# Mutating a minibinder against a STAS/SEC14 domain-containing protein

The target is a STAS/SEC14 domain-containing protein from Alphaproteobacteria.

Target sequence: MPIRWTFDRSTRLVTATATGPVGIDDFNGYLREVAAEGCVGYQTIFSFQAAGVELGLKEIAALSQQAKDRVRDDVSDGRIALIAASDAEREMGAYFMQRMGTQRPCQIFDSMEEARAWLGLPPDPPTASRD

Starting binder sequence: NKSSLSFEEFIEALYEFAEEFDDPELRRELKDLIDFFEKIFRRVRESGDEFSEERMRRLTAVFMLFLIMIILNHLARQRRQ

Here is the predicted structure of the unmutated complex.
């Protein structure tokens, strides 16, 4: 499954990770699952780990149409934190955030800890005390 | 590999895609994002190191996410007005 995700209702957070090649059906499935769980409008941490997107022209057109359909059913203003691995990705994200302004805050981080801090979440609890 | 595009063909297709939207502000924002993506992609490709292809695929993934987010944001604003 190229997009794995979890949710936390107490913090209103979706955490998603994309690994390997990701296509439009993967994004659509992810968005459909998030909506089915009632997590539309949650803040999101989205991480790309060894992910690649190999899209052709046909997939771009299909993706645009599906995005339009989702806007009709889904409005979200939650902040989006992206975890990126390279300077090129960070540069792209900085450009994007400058263009988006305050409409939907989006920022790129090096780590989960920084992303959670920006979203106003407590640090990740140590998992060793529960396992 | 029937639908594979060269990078230059991919960029041209992206500009043609941006022209399909009726909103002039959305078209301008999409074209600006595509132009910036092209500049960064060329820089990564020209670096030529053993990681460059992986970096280009990841950069393309991030770009596509931002493209989607711009479109959704504009459509949501239009719907609310």
């Amino acid at each position: 499954m190229p997009i794995r995700w979890t949710f936390d209702r107490s913090t209103r957070l979706v955490t998603a990770t994309a690994t390997g090649p990701v296509g439009i059906d993967d994004f659509n499935g992810y968005l459909r699952e998030v909506a089915a769980e009632g997590c539309v409008g949650y803040q999101t941490i989205f991480s790309f780990q060894a992910a690649g997107v190999e899209l052709g022209l046909k997939e771009i057109a299909a993706l645009s149409q599906q995005a339009k359909d989702r806007v009709r059913d889904d409005v979200s203003d939650g902040r989006i934190a992206l975890i990126a691995a390279s300077d090129a990705e960070r540069e792209m994200g900085a450009y994007f955030m400058q263009r988006m302004g305050t409409q939907r805050p989006c920022q790129i981080f090096d780590s989960m800890e920084e992303a959670r801090a920006w979203l106003g979440l407590p640090p990740d609890p140590p998992t060793a005390s529960r396992d | 590999n029937k639908s594979s595009l060269s990078f230059e063909e991919f960029i041209e297709a992206l500009y043609e895609f941006a022209e399909e939207f009726d909103d002039p502000e959305l078209r301008r924002e999409l074209k600006d994002l595509i132009d910036f993506f092209e500049k960064i992609f060329r820089r990564v490709r020209e670096s030529g190191d053993e990681f460059s292809e992986e970096r280009m695929r990841r950069l393309t993934a991030v770009f596509m996410l931002f493209l989607i987010m711009i479109i959704l944001n504009h459509l949501a604003r239009q719907r609310r007005q």

All structures here are computer models, and their effects on binding are predicted rather than measured.

## Step 1: R58Y

In our computational screen, R58Y is predicted to weaken binding. It replaces a positive charge in the binder's third helix with an aromatic ring. Neither version docks reliably, so contacts cannot explain the loss. The starting design remains the template, the best design so far.

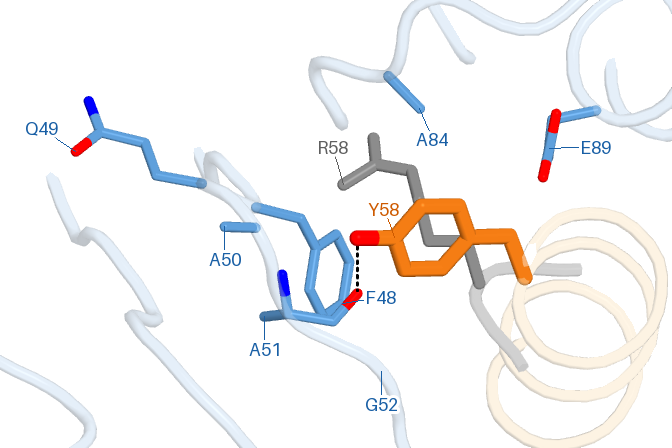
R58Y near target Phe48, Gln49 and Glu89, with the old side chain gray, the new one orange and target residues blue. Throughout, dashed lines are the polar contacts of just the one model drawn; the description keeps to bonds found in a majority of the models.

## Step 2: S4I, L14F and I70L

With S4I, L14F and I70L, predicted affinity stays about where it was. The binder's N-terminal loop and first and third helices all receive hydrophobic side chains, but its placement remains uncertain. The template is unchanged.

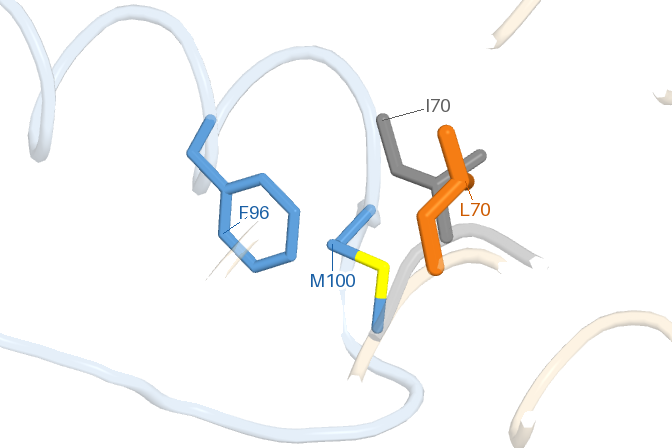
I70L beside target Phe96 and Met100.

## Step 3: R28I, F37K and A76E

Carrying R28I, F37K and A76E, the binder is expected to hold the target more loosely. The second helix loses one positive charge and gains another in place of a ring, while the third gains a negative charge. No dependable pose reveals which matters, and all are dropped.

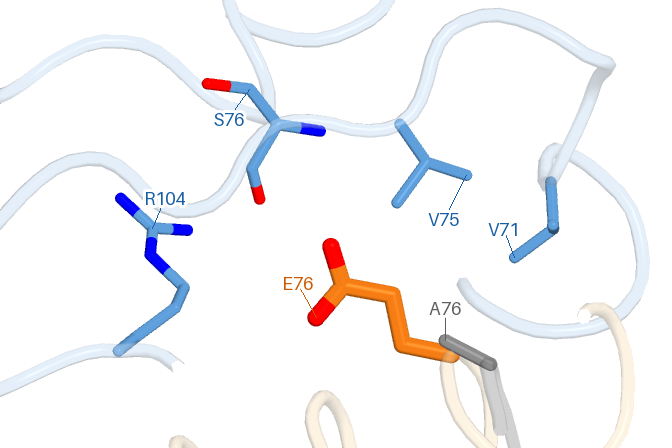
A76E near target Val71, Val75 and Arg104.

## Step 4: D32L, F63K and L65F

The combination D32L, F63K and L65F is predicted to weaken binding. The second helix loses an acid, and the third gains a lysine and a bulkier hydrophobic residue. Docking is still too uncertain to suggest a cause, and the template stays.

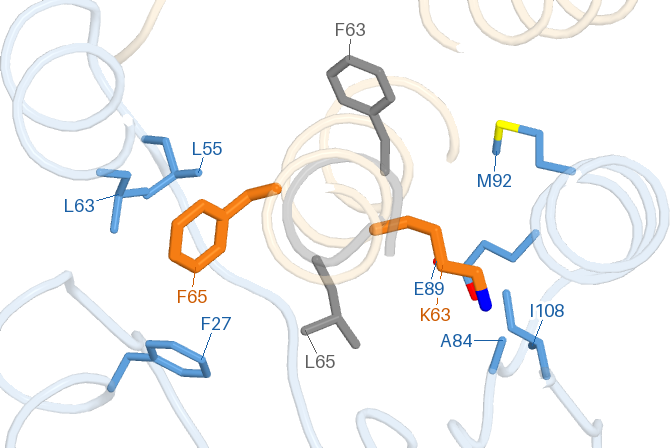
L65F and F63K near target Phe27, Leu63 and Met92.

## Step 5: E29K, L65S and R79Y

With E29K, L65S and R79Y, computed affinity falls. These mutations reverse a charge in the second helix and replace a leucine and an arginine in the third with hydroxyl-bearing residues. Again there are no trustworthy contacts to interpret, and none is kept.

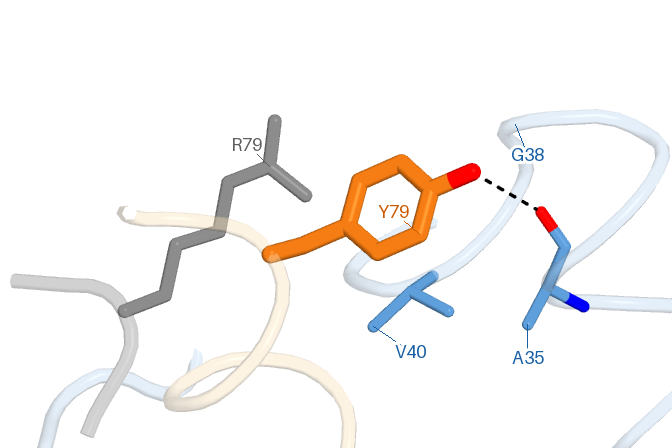
R79Y near target Ala35, Gly38 and Val40, with the old binder laid onto the new pose.

## Step 6: L75F

The L75F variant is expected to bind about as tightly as the template. The new ring, late in the third helix, rests against target Lys68, where the template had no reliable placement. This contact brings no clear advantage, and the template stays.

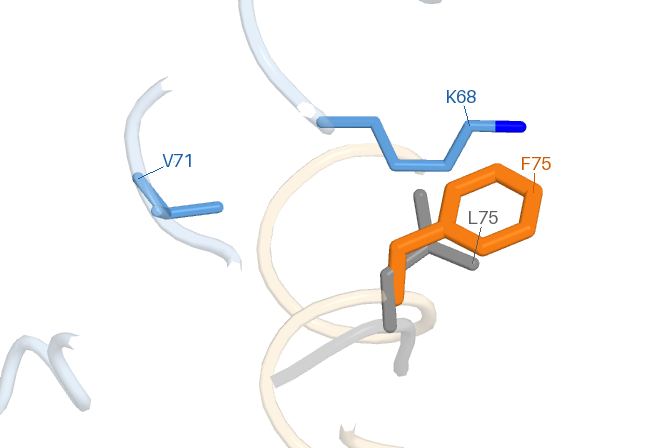
L75F beside target Lys68 and Val71.

## Step 7: L14F

Our screen predicts that L14F leaves binding essentially unchanged. Phe14, in the binder's first helix, meets target Ile60. The hydrophobic pairing is chemically reasonable but does not improve on the uncertainly docked template, so leucine remains.

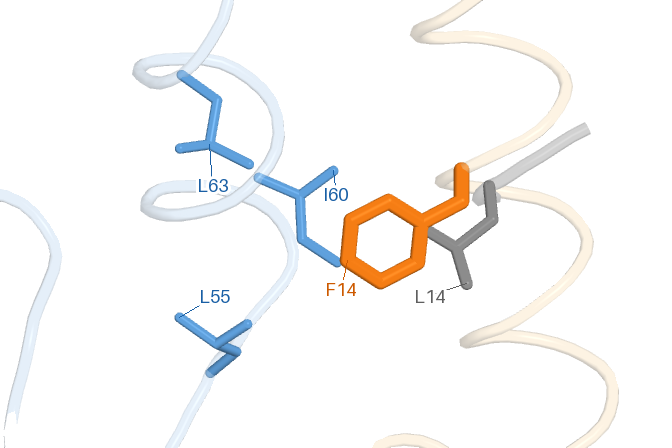
L14F beside target Leu55, Ile60 and Leu63.

## Step 8: A13P and F66Y

With A13P and F66Y, predicted affinity drops. Proline may disrupt the first helix, and tyrosine's hydroxyl on the third could be costly to bury. Without a credible pose, neither idea can be checked. Both mutations are discarded.

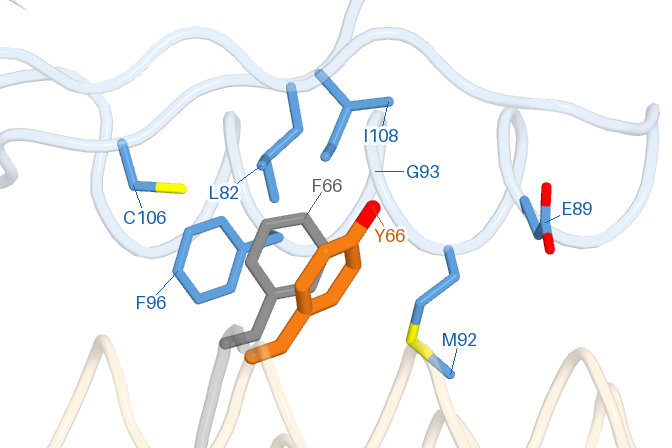
F66Y among target Leu82, Met92, Gly93 and Phe96.

## Step 9: S4I, E29Q and L75F

Given S4I, E29Q and L75F, the binder is expected to hold the target more tightly. A defined pose replaces the uncertain one. Binder Ile4 grazes target Glu54 and Leu55, Gln29 in the second helix lies against target Met100, and Phe75 covers target Ala67 and Val71.

L75F alone made little difference, so the gain probably needs at least one of its companions. This triple mutant becomes the template.

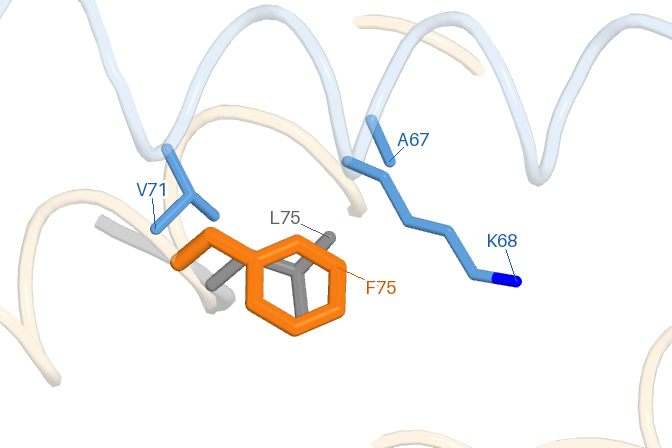
L75F beside target Ala67, Lys68 and Val71.

## Step 10: L14W and D32F

Together, L14W and D32F are predicted to weaken binding severely. In the template, binder Leu14 contacts target Ile60 and binder Asp32 forms a salt bridge with target Arg99. The mutant no longer docks reliably. Crowding by tryptophan, loss of the charge pair or both could be responsible, and the template is retained.

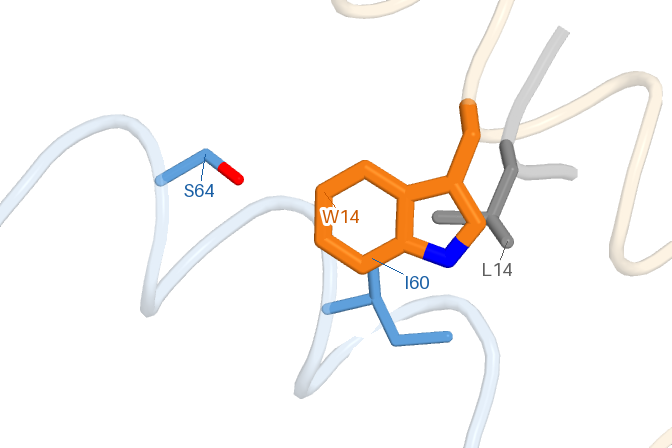
L14W near target Ile60 and Ser64.

## Step 11: L72D

With L72D, computed affinity rises. Leu72, in the binder's third helix, lay against target Arg70. Aspartate instead forms a hydrogen bond with target Gln66 and a salt bridge with target Arg72, although binder Leu33 loses contact with target Tyr95. A carboxylate appears to suit this polar, positively charged patch better than a hydrocarbon does. L72D joins the template.

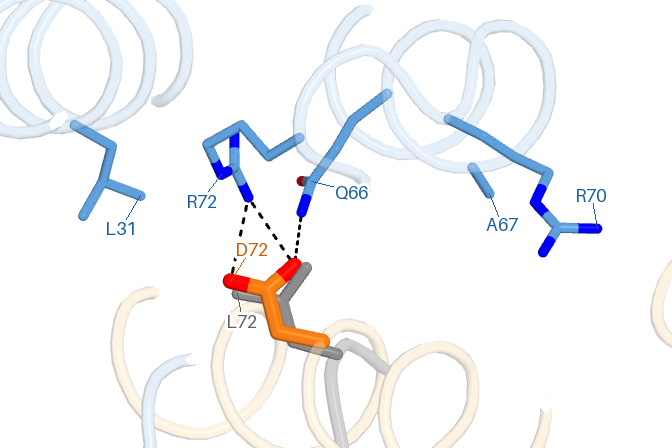
L72D among target Gln66, Arg70 and Arg72.

## Step 12: K2N and V62L

The variant with K2N and V62L is expected to bind more tightly. Binder position 2, in the N-terminal loop, makes no lasting contact either way. In the third helix, Leu62 keeps valine's contacts with target Phe48 and Glu89 and also reaches Met92. Elsewhere, binder Arg55 gains target Ser86, while binder Met69 loses target Ile80.

Fuller packing by leucine is a plausible explanation, though neither mutation is tested alone. Both are carried forward.

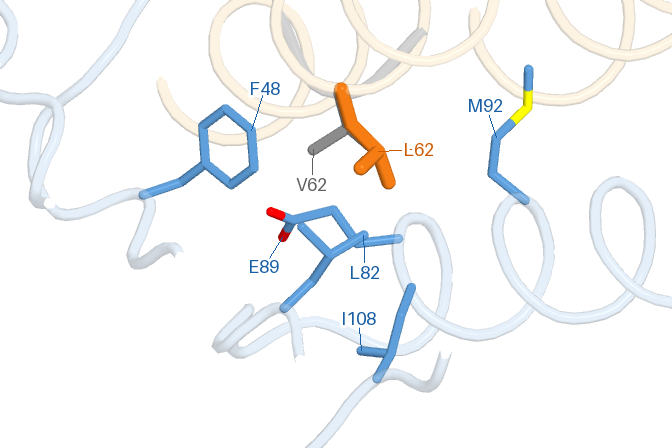
V62L among target Phe48, Glu89 and Met92.

## Step 13: F66W

In the screen, F66W is predicted to weaken binding sharply. Binder Phe66 occupies a hydrophobic pocket formed by target Leu82, Met92, Gly93 and Phe96. Tryptophan loses Met92 and extends to target Cys106, Gln107 and Ile108. Other binder residues gain packing, but Asp32 loses its backbone hydrogen bond to target Tyr95, and Arg55 and Arg57 lose contacts too.

The larger ring probably fits only by shifting the interface, so touching more residues need not mean fitting better. Phe66 stays.

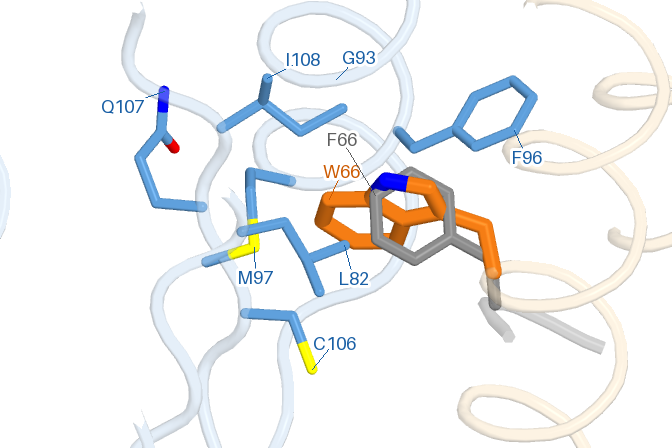
F66W among target Leu82, Gly93, Phe96 and Ile108.

## Step 14: L14V, F36Y and F37V

With L14V, F36Y and F37V, predicted affinity falls steeply. Binder Val14 only brushes target Ile60. In the second helix, Tyr36 gains a hydrogen bond to target Glu91 but loses Met92, which the smaller Val37 still touches.

The third helix picks up contacts, while the binder's N-terminal segment loses its hold on target Leu55, Gly56 and Leu57. Thinner hydrophobic packing may outweigh the new bond, though no single mutation can be blamed. The template stays.

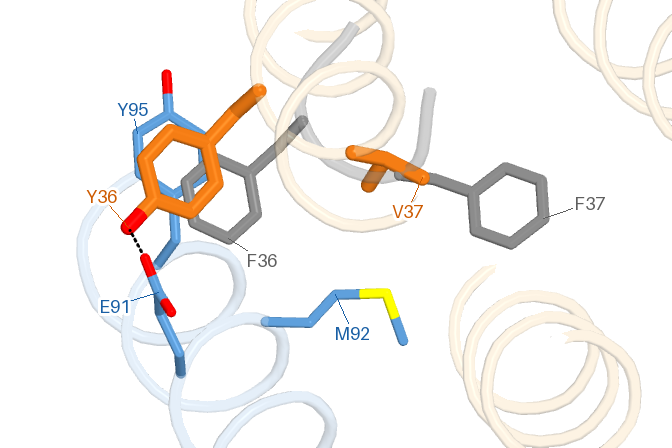
F36Y and F37V near target Glu91, Met92 and Tyr95, with the old binder laid onto the new pose.

## Step 15: L14F and M64L

With L14F and M64L in place, the binder is expected to hold the target more loosely. Binder Phe14 adds target Leu55 and Leu63 to its Ile60 contact. Leu64, in the third helix, adds target Phe27 and Leu55 to Ile24 and Val53.

However, binder Ser3 and Leu5 lose their backbone hydrogen bonds to target Leu57 and Leu55. The new packing may displace the N-terminal loop, a cost that L14F might not have carried in the poorly docked starting design. Neither mutation is kept.

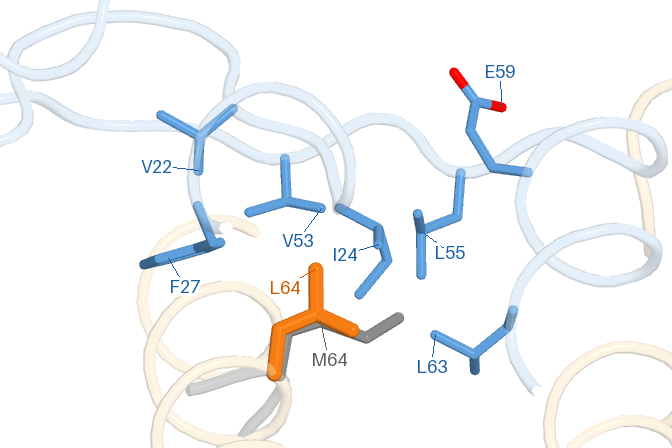
M64L among target Ile24, Phe27, Val53 and Leu55.

## Step 16: I40V and I70K

The pair I40V and I70K is predicted to weaken binding. Shortening binder Ile40, in the second helix, preserves contact with target Ala88 but gives up Glu91 and Met92. Binder Lys70 hydrogen-bonds to the backbone of target Arg99 and still touches Met100, but loses Phe96. Both mutations reduce hydrophobic coverage of the same target helix, a likely source of the loss. The template is unchanged.

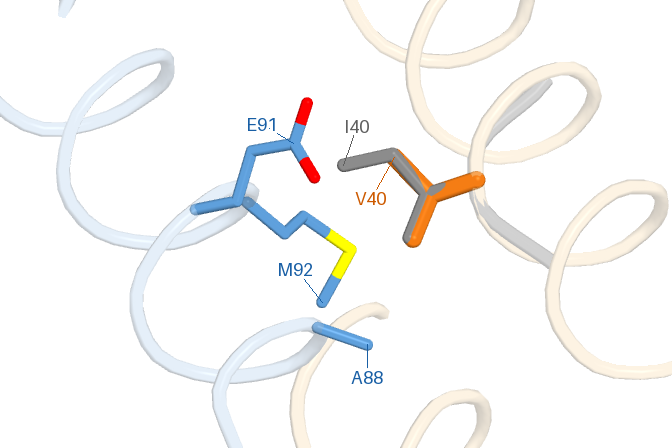
I40V near target Ala88, Glu91 and Met92.

## Step 17: M64L

With M64L alone, computed affinity holds roughly steady. Leucine contacts target Ile24 and Val53 just as methionine does, although binder Asp32 loses its backbone hydrogen bond to target Tyr95. This suggests that the loss in step 15 came from Phe14, alone or together with Leu64. The template keeps Met64 at this step.

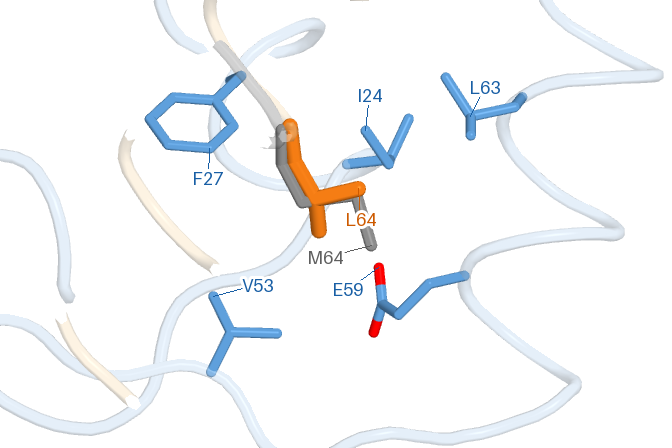
M64L beside target Ile24 and Val53.

## Step 18: A61L and M64L

Bearing A61L and M64L, the binder is expected to grip the target more tightly. Ala61, in the third helix, touched only target Phe48, whereas leucine also reaches Val22, Ala51, Gly52 and Val53. Binder Leu64 adds target Glu59, and binder Arg57 and Arg58 gain packing against target Glu54 and Gln49, though a little is lost elsewhere.

Because M64L alone was neutral, A61L probably drives the gain by filling space that alanine left empty. Both enter the template.

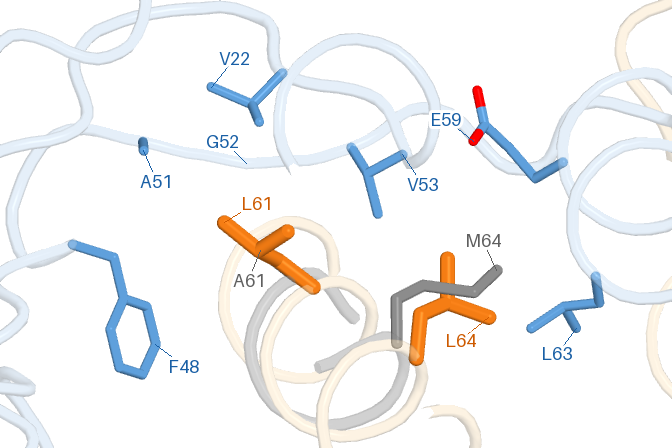
A61L and M64L near target Val22, Phe48, Val53 and Glu59.

## Step 19: F36R, I40V and L61Q

The combination F36R, I40V and L61Q is predicted to weaken binding greatly. Binder Arg36 forms a salt bridge with target Glu91 and still touches Met92 and Tyr95, while Val40 keeps isoleucine's partners. Binder Gln61 hydrogen-bonds to the backbone of target Val22 but loses Gly52 and Val53, and binder Arg57 loses its backbone hydrogen bond to Val53.

The new polar bonds apparently fail to repay the loss of hydrophobic side chains, though the three effects cannot be separated. All are dropped.

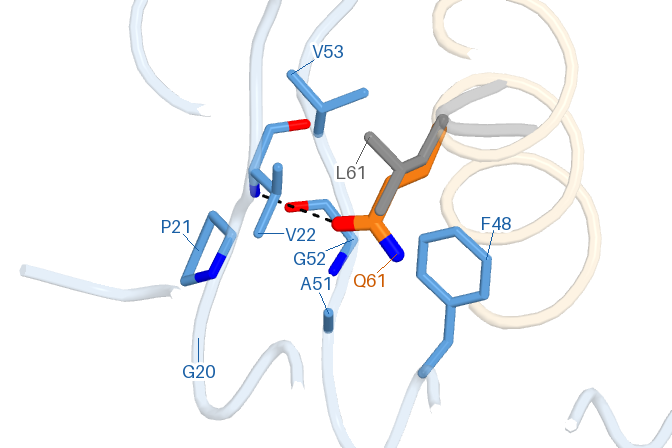
L61Q among target Val22, Phe48, Ala51 and Val53.

## The final design

The best design is the template from step 18, carrying K2N, S4I, E29Q, A61L, V62L, M64L, L72D and L75F. It docks with confidence and is predicted to bind far better than the starting design.

Final binder sequence: NNSILSFEEFIEALYEFAEEFDDPELRRQLKDLIDFFEKIFRRVRESGDEFSEERMRRLTLLFLLFLIMIIDNHFARQRRQ

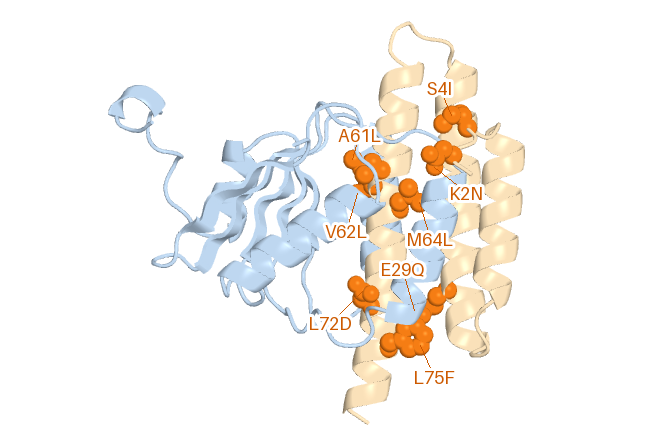
The final complex, with the target pale blue, the binder pale orange and side chains that differ from the start as orange spheres.

## What this target wants from a binder

The predictions favor a hydrophobic center supplied mainly by the binder's third helix: Leu61 against target Val22, Phe48 and Val53, Leu62 against Phe48 and Met92, and Phe66 between Leu82, Met92 and Phe96. Binder position 64 accepts methionine or leucine. The binder's Phe36, Phe37, Ile40 and Ile70 cover the target helix running from Ala88 to Met100, while its Leu14 meets target Ile60 and its Phe75 meets target Val71.

Around that center, the models favor matched polar groups, most clearly binder Asp72 near target Gln66. In the final model, binder Arg43, Arg57 and Arg58 pair with target Glu91, Glu54 and Glu89, respectively. Backbone hydrogen bonds from binder Ser3, Leu5 and Arg57 secure the target segment from Val53 to Leu57.

The predictions argue against tryptophan at binder position 66 and against changes that dislodge those backbone bonds. More tentatively, because the mutations came in groups, they disfavor resizing Leu14 once the binder is docked, shortening Phe37 or Ile40, and placing polar groups at binder positions 36, 61 or 70, even when these form a new hydrogen bond or salt bridge.